# An antibody Fv against a YgiT-type zinc finger protein

The starting design is an antibody Fv modelled against a YgiT-type zinc finger protein from a Spirochaetales bacterium. Its heavy chain lies along an acidic strand and the start of a helix, and its light chain sits farther along that helix. All structures and binding outcomes here come from computational prediction, not laboratory measurement.

Starting design: VH: EVQLVESGGGVVQPGGSLRLSCAVSGFLVRNKRMHWVRQAPGKGLDWVSLIDYDGNTKYYADSVKGRFTISRDSSKNSLYLQMNSLRTEDTALYYCAKLTVRRISGQRLLEWIWGQGTMVTVSS VL: DIQMTQSPSSLSASVGDRVTITCRASQSIYNALNWYQQKPGKAPKLLIYVASKLASGVPSRFSGSGSGTDFTLTISSLQPEDFATYYCQQREEYPHTFGPGTKVDIK

Target: MMEEILCPHCQVVKTMTLIRQTEIFEEGGKSITYEIEFFRCPDCHEEWEEEAQLDRNLKAAREAYDRL

A model of the two together, with the target as the first chain:
Amino acid sequence: MMEEILCPHCQVVKTMTLIRQTEIFEEGGKSITYEIEFFRCPDCHEEWEEEAQLDRNLKAAREAYDRL
Amino acid sequence: EVQLVESGGGVVQPGGSLRLSCAVSGFLVRNKRMHWVRQAPGKGLDWVSLIDYDGNTKYYADSVKGRFTISRDSSKNSLYLQMNSLRTEDTALYYCAKLTVRRISGQRLLEWIWGQGTMVTVSS
Amino acid sequence: DIQMTQSPSSLSASVGDRVTITCRASQSIYNALNWYQQKPGKAPKLLIYVASKLASGVPSRFSGSGSGTDFTLTISSLQPEDFATYYCQQREEYPHTFGPGTKVDIK
Repeated sequence: MMEEILCPHCQVVKTMTLIRQTEIFEEGGKSITYEIEFFRCPDCHEEWEEEAQLDRNLKAAREAYDRL
Repeated sequence: EVQLVESGGGVVQPGGSLRLSCAVSGFLVRNKRMHWVRQAPGKGLDWVSLIDYDGNTKYYADSVKGRFTISRDSSKNSLYLQMNSLRTEDTALYYCAKLTVRRISGQRLLEWIWGQGTMVTVSS
Repeated sequence: DIQMTQSPSSLSASVGDRVTITCRASQSIYNALNWYQQKPGKAPKLLIYVASKLASGVPSRFSGSGSGTDFTLTISSLQPEDFATYYCQQREEYPHTFGPGTKVDIK
């Protein structure tokens, strides 16, 4: 769902792009993959996470690492 | 520029009530997770409450559950904490706060935004 | 709620000293631990998140380690601006509880 959010860089309220993507982290010759979510401004392309997104993204990375 | 300004603190007797306000500028409080955190004089930080993005999901520390209510008013761009049945152990400087996270080339820049706080004193 | 403890409650140190502060959780919080610095009259400043990752703009003399229930914040060579109170905070489950703090004073 697209929501109107103040872009921290543009300082203008606008509809943000919600990005969901796979992130890859490599360590010791092994690839760790996990899903992340964040917002991107459609105009300036600045990216940020709201706090709940940060918590989920960090937990996803941890859980992917733990499955190795 | 982002700014959080708390108000509504004061001196009250045990059993009394106060309503704290947090005036927000630089971002819209609508659909943002916001926190109240308190710190008693000479003591550590004590997390009090949060209101989540949907405005319906709210969490409280056990010490305030049933007595405090967090809310927000998008038309005034403000966060509130209604405090009822106040106790002497509720005496503290109360802050509102928000976590901001930018992503730069896949790296995170984390910054907590805090207000300056409003003092609540509960004494007989 | 997850109980957080810190040790020591206070310490005195000289500029240049290596300082170690510990934080313990009452149950596993995995790596979900932040460290904060707070100076009198100021809001807390984030130093470390996810136990070991340095926040942007934080000097490299600060480091964090640990997982599970036991965590450590280290200042490798104490500087005059590091005299402050340090708090840990768990973020594994709500409420995101803080430790009681460790005050670092000049000797």

Binder residues carry H: (heavy) or L: (light), target residues have no prefix, and numbering is sequential along each chain.

In CDR-H3, H:Val101 and H:Arg103 pair backbone to backbone with Glu49 and Glu47. H:Lys98 forms a salt bridge with Glu50, while H:Arg33 and L:Arg91 both engage Glu51 and Asp55. Beyond them, L:Tyr49 and L:Val50 cover Leu58, and L:Glu92 pairs with Arg62.

## Trial 1

With H:Tyr53Glu and L:His96Arg, the design ranks better than the start. L:Arg96 forms a salt bridge with Asp55, which the histidine only grazed. H:Glu53 keeps the hydrogen bonds to the backbone of Glu51 and Ala52 but brings negative charge near Glu50. The new bridge may outweigh that repulsion. This becomes the working design.

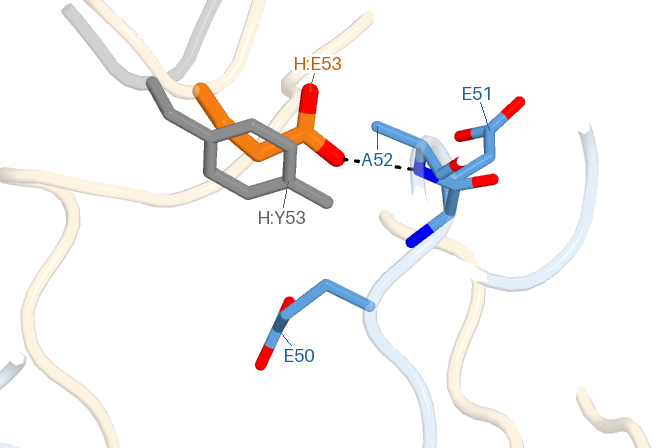
H:Tyr53Glu beside Glu50, Glu51 and Ala52, with the old side chain gray, the new one orange and target residues blue. The close-ups each come from a single predicted structure, whose polar contacts are dashed; the discussion ignores those that don't recur across predictions.

## Trial 2

H:Leu110Phe, L:Tyr30Leu and L:Arg91Asn leave predicted affinity about the same. The phenylalanine rests more fully against Leu54, but L:Leu30 leaves Arg62 and L:Asn91 gives up the bridges to Glu51 and Asp55. The pose shifts, adding heavy-chain contacts with Leu6 and Pro8 that may offset the losses. The working design stays as it is.

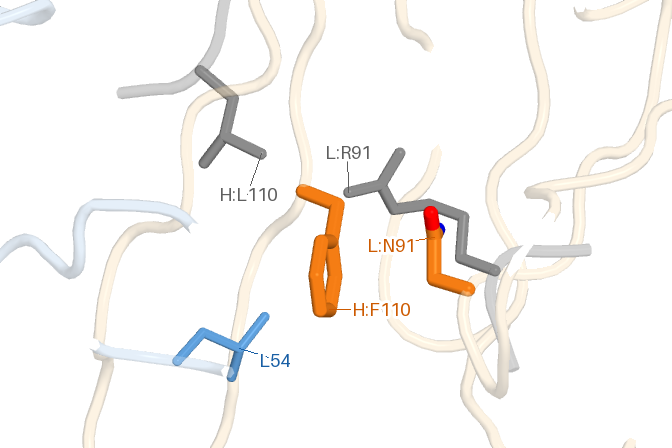
L:Arg91Asn and H:Leu110Phe with Leu54, the old binder overlaid on the new pose.

## Trial 3

Combining H:Glu53Asp, H:Arg103Lys and L:Tyr30Phe ranks worse than the working design. The shorter aspartate loses the hydrogen bonds to the backbone of Glu51 and Ala52, and the lysine bridges Glu23 but no longer Glu49. An added contact between L:Phe30 and Tyr65 apparently does not compensate.

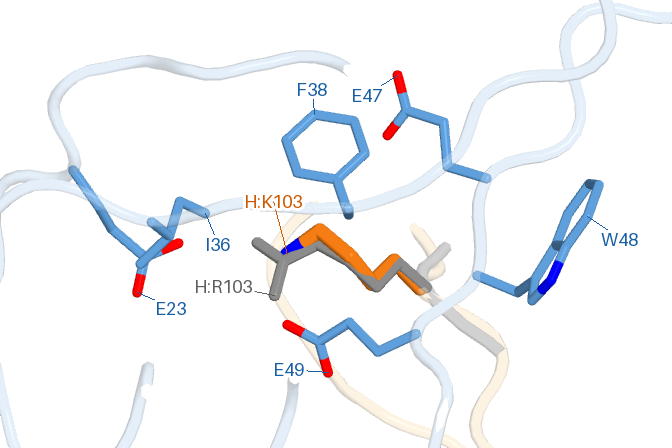
H:Arg103Lys among Glu23, Phe38, Glu47 and Glu49.

## Trial 4

H:Arg102Met and L:Glu92Leu are predicted to destabilize the complex. Methionine trades a salt bridge with Glu46 for packing against Pro8, Glu46 and Trp48, while leucine loses the bridge to Arg62. Nonpolar contact seems a poor substitute for these charge pairs.

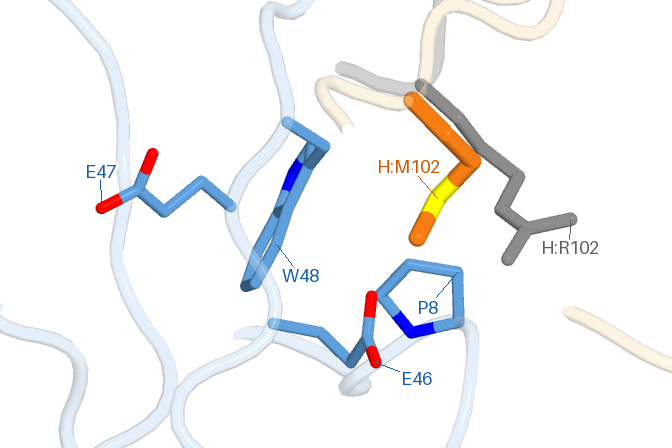
H:Arg102Met with Pro8, Glu46, Glu47 and Trp48.

## Trial 5

After L:Asn31Gln, L:Tyr49Lys and L:Arg96Lys, predicted affinity decreases. L:Lys96 still bridges Asp55, and L:Asn31 had little contact to lose. The clearest loss, and a plausible cause, is the framework tyrosine's cover of hydrophobic Leu58.

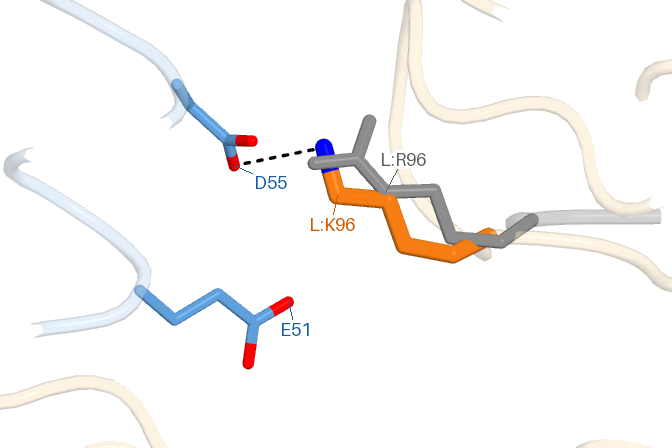
L:Arg96Lys beside Glu51 and Asp55.

## Trial 6

The variant carrying H:Lys32Arg, H:Lys98Trp and H:Arg102Tyr ranks worse. H:Arg32 maintains a bridge to Glu50, but H:Trp98 loses its predecessor's bridge to the same residue. H:Tyr102 touches Pro8 instead of pairing with Glu46. Removing positive charges from this acidic surface is the likely cost.

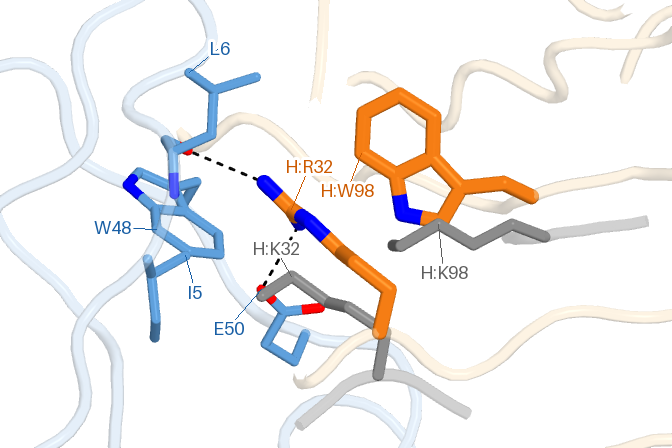
H:Lys32Arg and H:Lys98Trp with Ile5, Leu6, Trp48 and Glu50.

## Trial 7

H:Arg33Glu, H:Val101Ala and L:Glu92Gln together decrease predicted affinity. H:Glu33 places an acid beside Glu51 and Asp55, probably turning attraction into repulsion. The alanine keeps its backbone bond to Glu49 but loses packing there, and the glutamine offers Arg62 a hydrogen bond in place of a salt bridge.

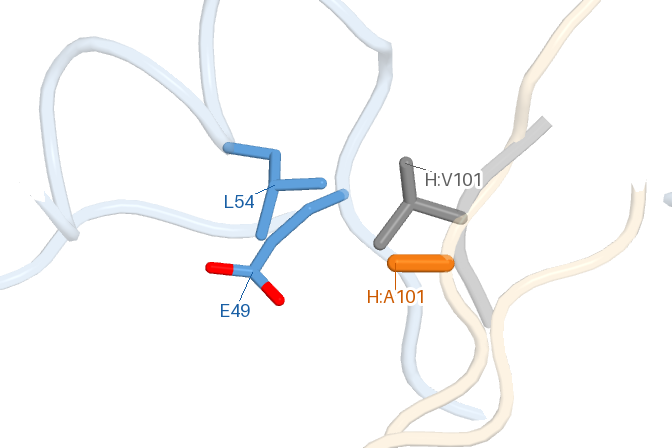
H:Val101Ala beside Glu49 and Leu54.

## Trial 8

With H:Gly26Ala, H:Arg102Tyr and H:Arg103Lys, the design ranks far worse. The alanine, like the glycine, only brushes Leu6. The tyrosine forfeits the Glu46 bridge, and the lysine holds Glu47 but loses Glu23, Phe38 and Glu49. Weakening neighbouring CDR-H3 anchors together may explain the size of the drop.

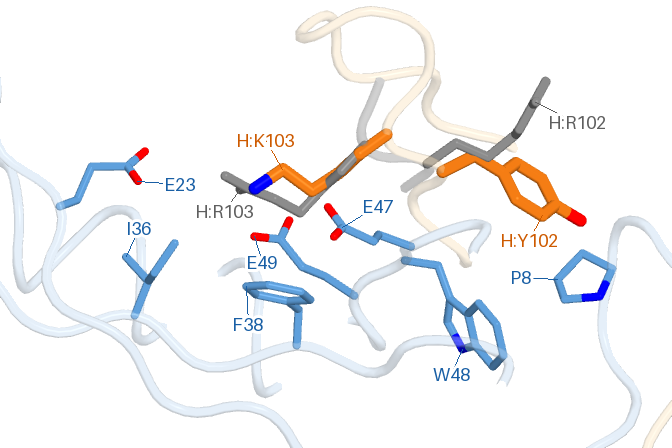
H:Arg103Lys and H:Arg102Tyr with Pro8, Glu23, Phe38, Glu47 and Glu49.

## Trial 9

H:Arg103Ala, L:Tyr30Thr and L:Glu92Gly are predicted to destabilize the complex greatly. They remove the side chains that bridged Glu23 and Glu49 and that held Arg62. The model cannot place this variant reliably, so its new contacts are unknown.

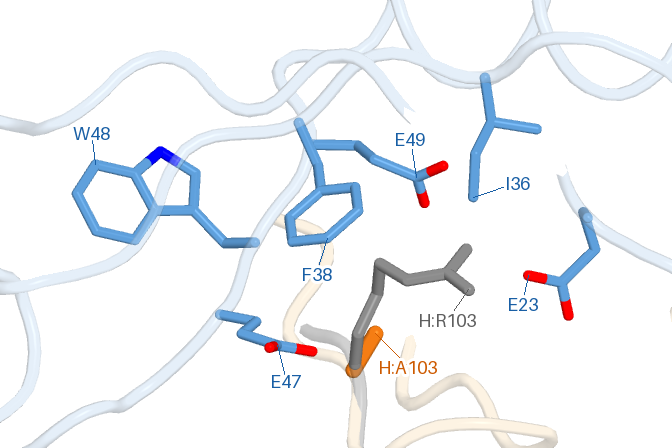
H:Arg103Ala with Glu23, Phe38, Glu47 and Glu49.

## Trial 10

On introducing H:Leu28Tyr, H:Arg102Tyr and L:Arg91Lys, predicted affinity decreases sharply. H:Tyr28 gains packing against Val13, and L:Lys91 preserves the bridges to Glu51 and Asp55. The Glu46 bridge disappears again, as do H:Glu53's bond to Ala52 and H:Arg108's packing against Glu49. These losses may explain the direction of the result, though less clearly its size.

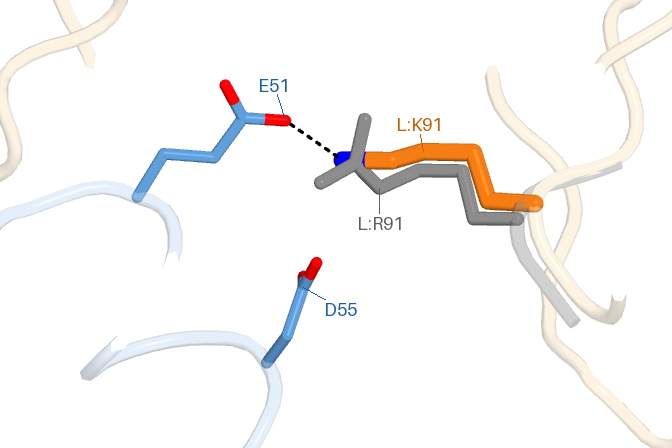
L:Arg91Lys beside Glu51 and Asp55.

## Trial 11

The pair H:Arg103Lys and L:Arg91Phe ranks worse. The lysine keeps its packing but drops the Glu49 bridge, while the phenylalanine exchanges bridges to Glu51 and Asp55 for contact with Leu58. Either change, or their combined loss of charge pairing, could be responsible.

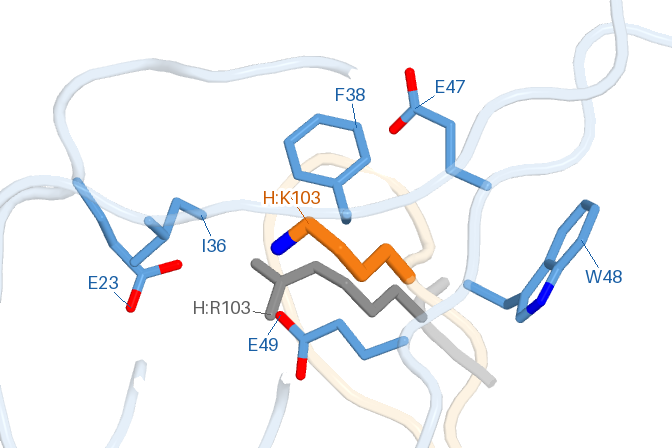
H:Arg103Lys with Glu23, Ile36, Phe38, Glu47 and Glu49.

## Trial 12

H:Phe27Trp with H:Leu99Ala decreases predicted affinity. The tryptophan meets Leu6 more fully, and the alanine still touches Glu51. Elsewhere, H:Glu53 trades its bond to the Ala52 backbone for a bridge to Arg56. These contacts do not readily explain the result.

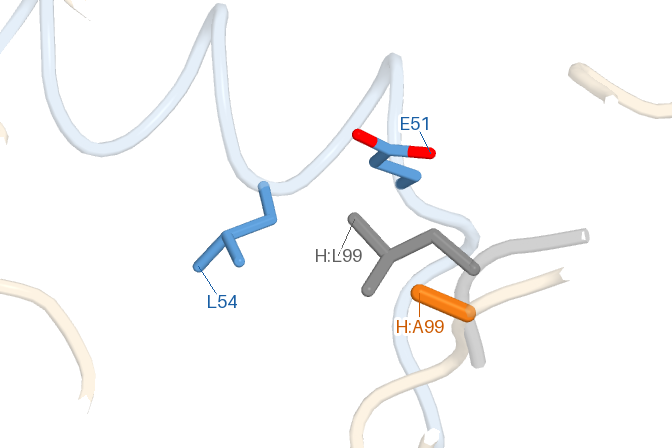
H:Leu99Ala beside Glu51 and Leu54.

## Trial 13

H:Gly106Arg, L:Arg91Phe and L:Tyr94Ile are predicted to stabilize the complex. H:Arg106 lies against Glu23 and Phe25, where glycine made no lasting contact. L:Phe91 again swaps its predecessor's salt bridges for Leu58, and L:Ile94, like the tyrosine, only skims Asp55. The heavy chain gains contacts with Leu6 and Pro8 and loses some with Glu49.

Since L:Phe91 also appears in the lower-ranking trial 11, the longer reach of CDR-H3 is a plausible source of the gain, though it is not tested alone. All three changes enter the working design.

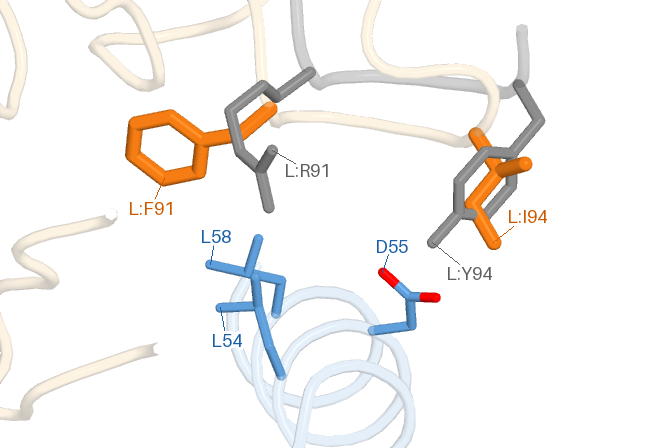
L:Arg91Phe and L:Tyr94Ile with Leu54, Asp55 and Leu58, the old binder overlaid on the new pose.

## Trial 14

Adding H:Lys32Arg, H:Leu99Ile and H:Arg103Lys increases predicted affinity. Where H:Lys32 touched Glu50, the arginine bridges Glu3 and hydrogen-bonds to the Glu4 backbone. The isoleucine retains contact with Glu51. H:Lys103 loses the Glu23 bridge, keeps Glu47 and Phe38, and adds Ile36.

The new hold on the target's N-terminus may drive the gain. However, H:Arg32 and H:Lys103 both occur in earlier, lower-ranking variants, so their value may depend on context. All three changes are carried forward.

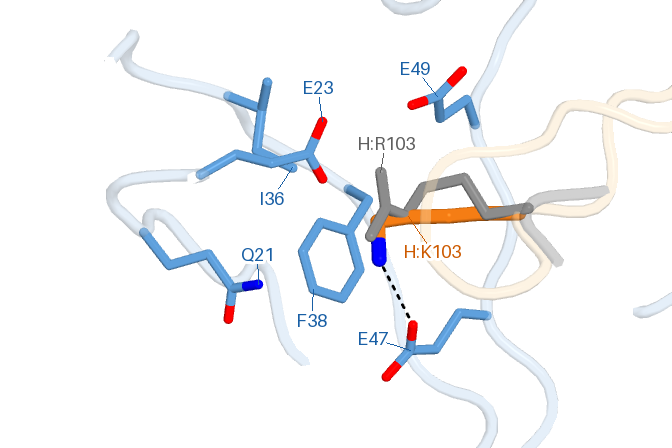
H:Arg103Lys among Gln21, Glu23, Ile36, Phe38 and Glu47.

## Trial 15

With H:Arg33Trp, H:Arg102Met and H:Ser105Asp, the design ranks far worse. Tryptophan lies against Glu51 and Asp55 but cannot replace the arginine's salt bridges, and methionine likewise loses the bridge to Glu46. The aspartate finds no stable partner, and H:Lys103 loses its Glu47 bridge. Each change makes the binder less positive, which probably suits this acidic surface poorly.

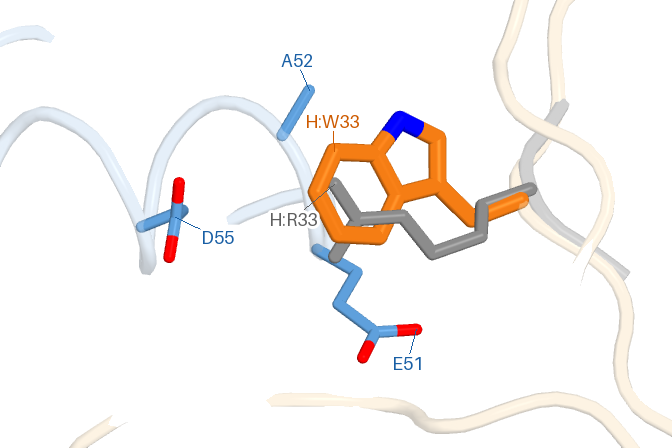
H:Arg33Trp beside Glu51, Ala52 and Asp55.

## The final design

The working design from trial 14 is the best overall. It combines the changes of trials 1, 13 and 14, ranks far better than the start, and has a confidently predicted interface.

Final design: VH: EVQLVESGGGVVQPGGSLRLSCAVSGFLVRNRRMHWVRQAPGKGLDWVSLIDEDGNTKYYADSVKGRFTISRDSSKNSLYLQMNSLRTEDTALYYCAKITVRKISRQRLLEWIWGQGTMVTVSS VL: DIQMTQSPSSLSASVGDRVTITCRASQSIYNALNWYQQKPGKAPKLLIYVASKLASGVPSRFSGSGSGTDFTLTISSLQPEDFATYYCQQFEEIPRTFGPGTKVDIK

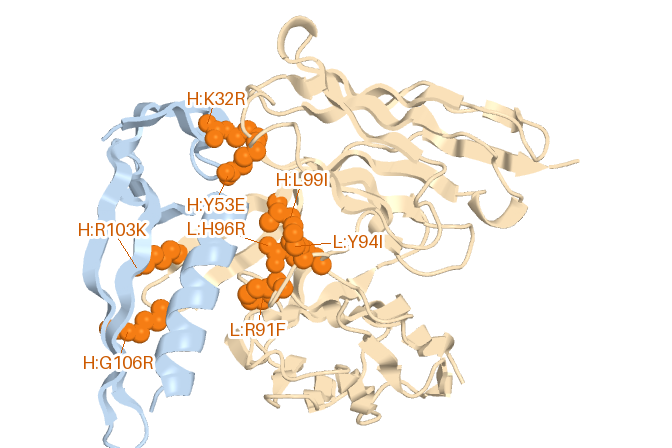
The final complex, with the target pale blue, the binder pale orange and side chains that differ from the start as orange spheres.

## What the target wants from a binder

The predictions favor positive side chains along the target's acidic stretch: H:Arg33 and L:Arg96 at Glu51 and Asp55, H:Lys98 at Glu50, H:Arg102 at Glu46, and H:Arg108 at Glu49. CDR-H3 also pairs with the target's backbone through H:Val101 and H:103, where a long basic residue fits, arginine or lysine depending on context.

Around this core, the best-ranked design reaches Glu3 with H:Arg32, and Glu23 and Phe25 with H:Arg106. It covers Leu6 and Leu58 with the aromatic H:Phe27 and L:Phe91, and meets Arg62 with L:Tyr30 and the acidic L:Glu92.

The predictions disfavor variants that remove the charge at H:33, H:98, H:102, H:103 or L:92, whereas the charge at L:91 can be spared in some combinations. Because every trial combines changes, these preferences for individual positions remain inferences.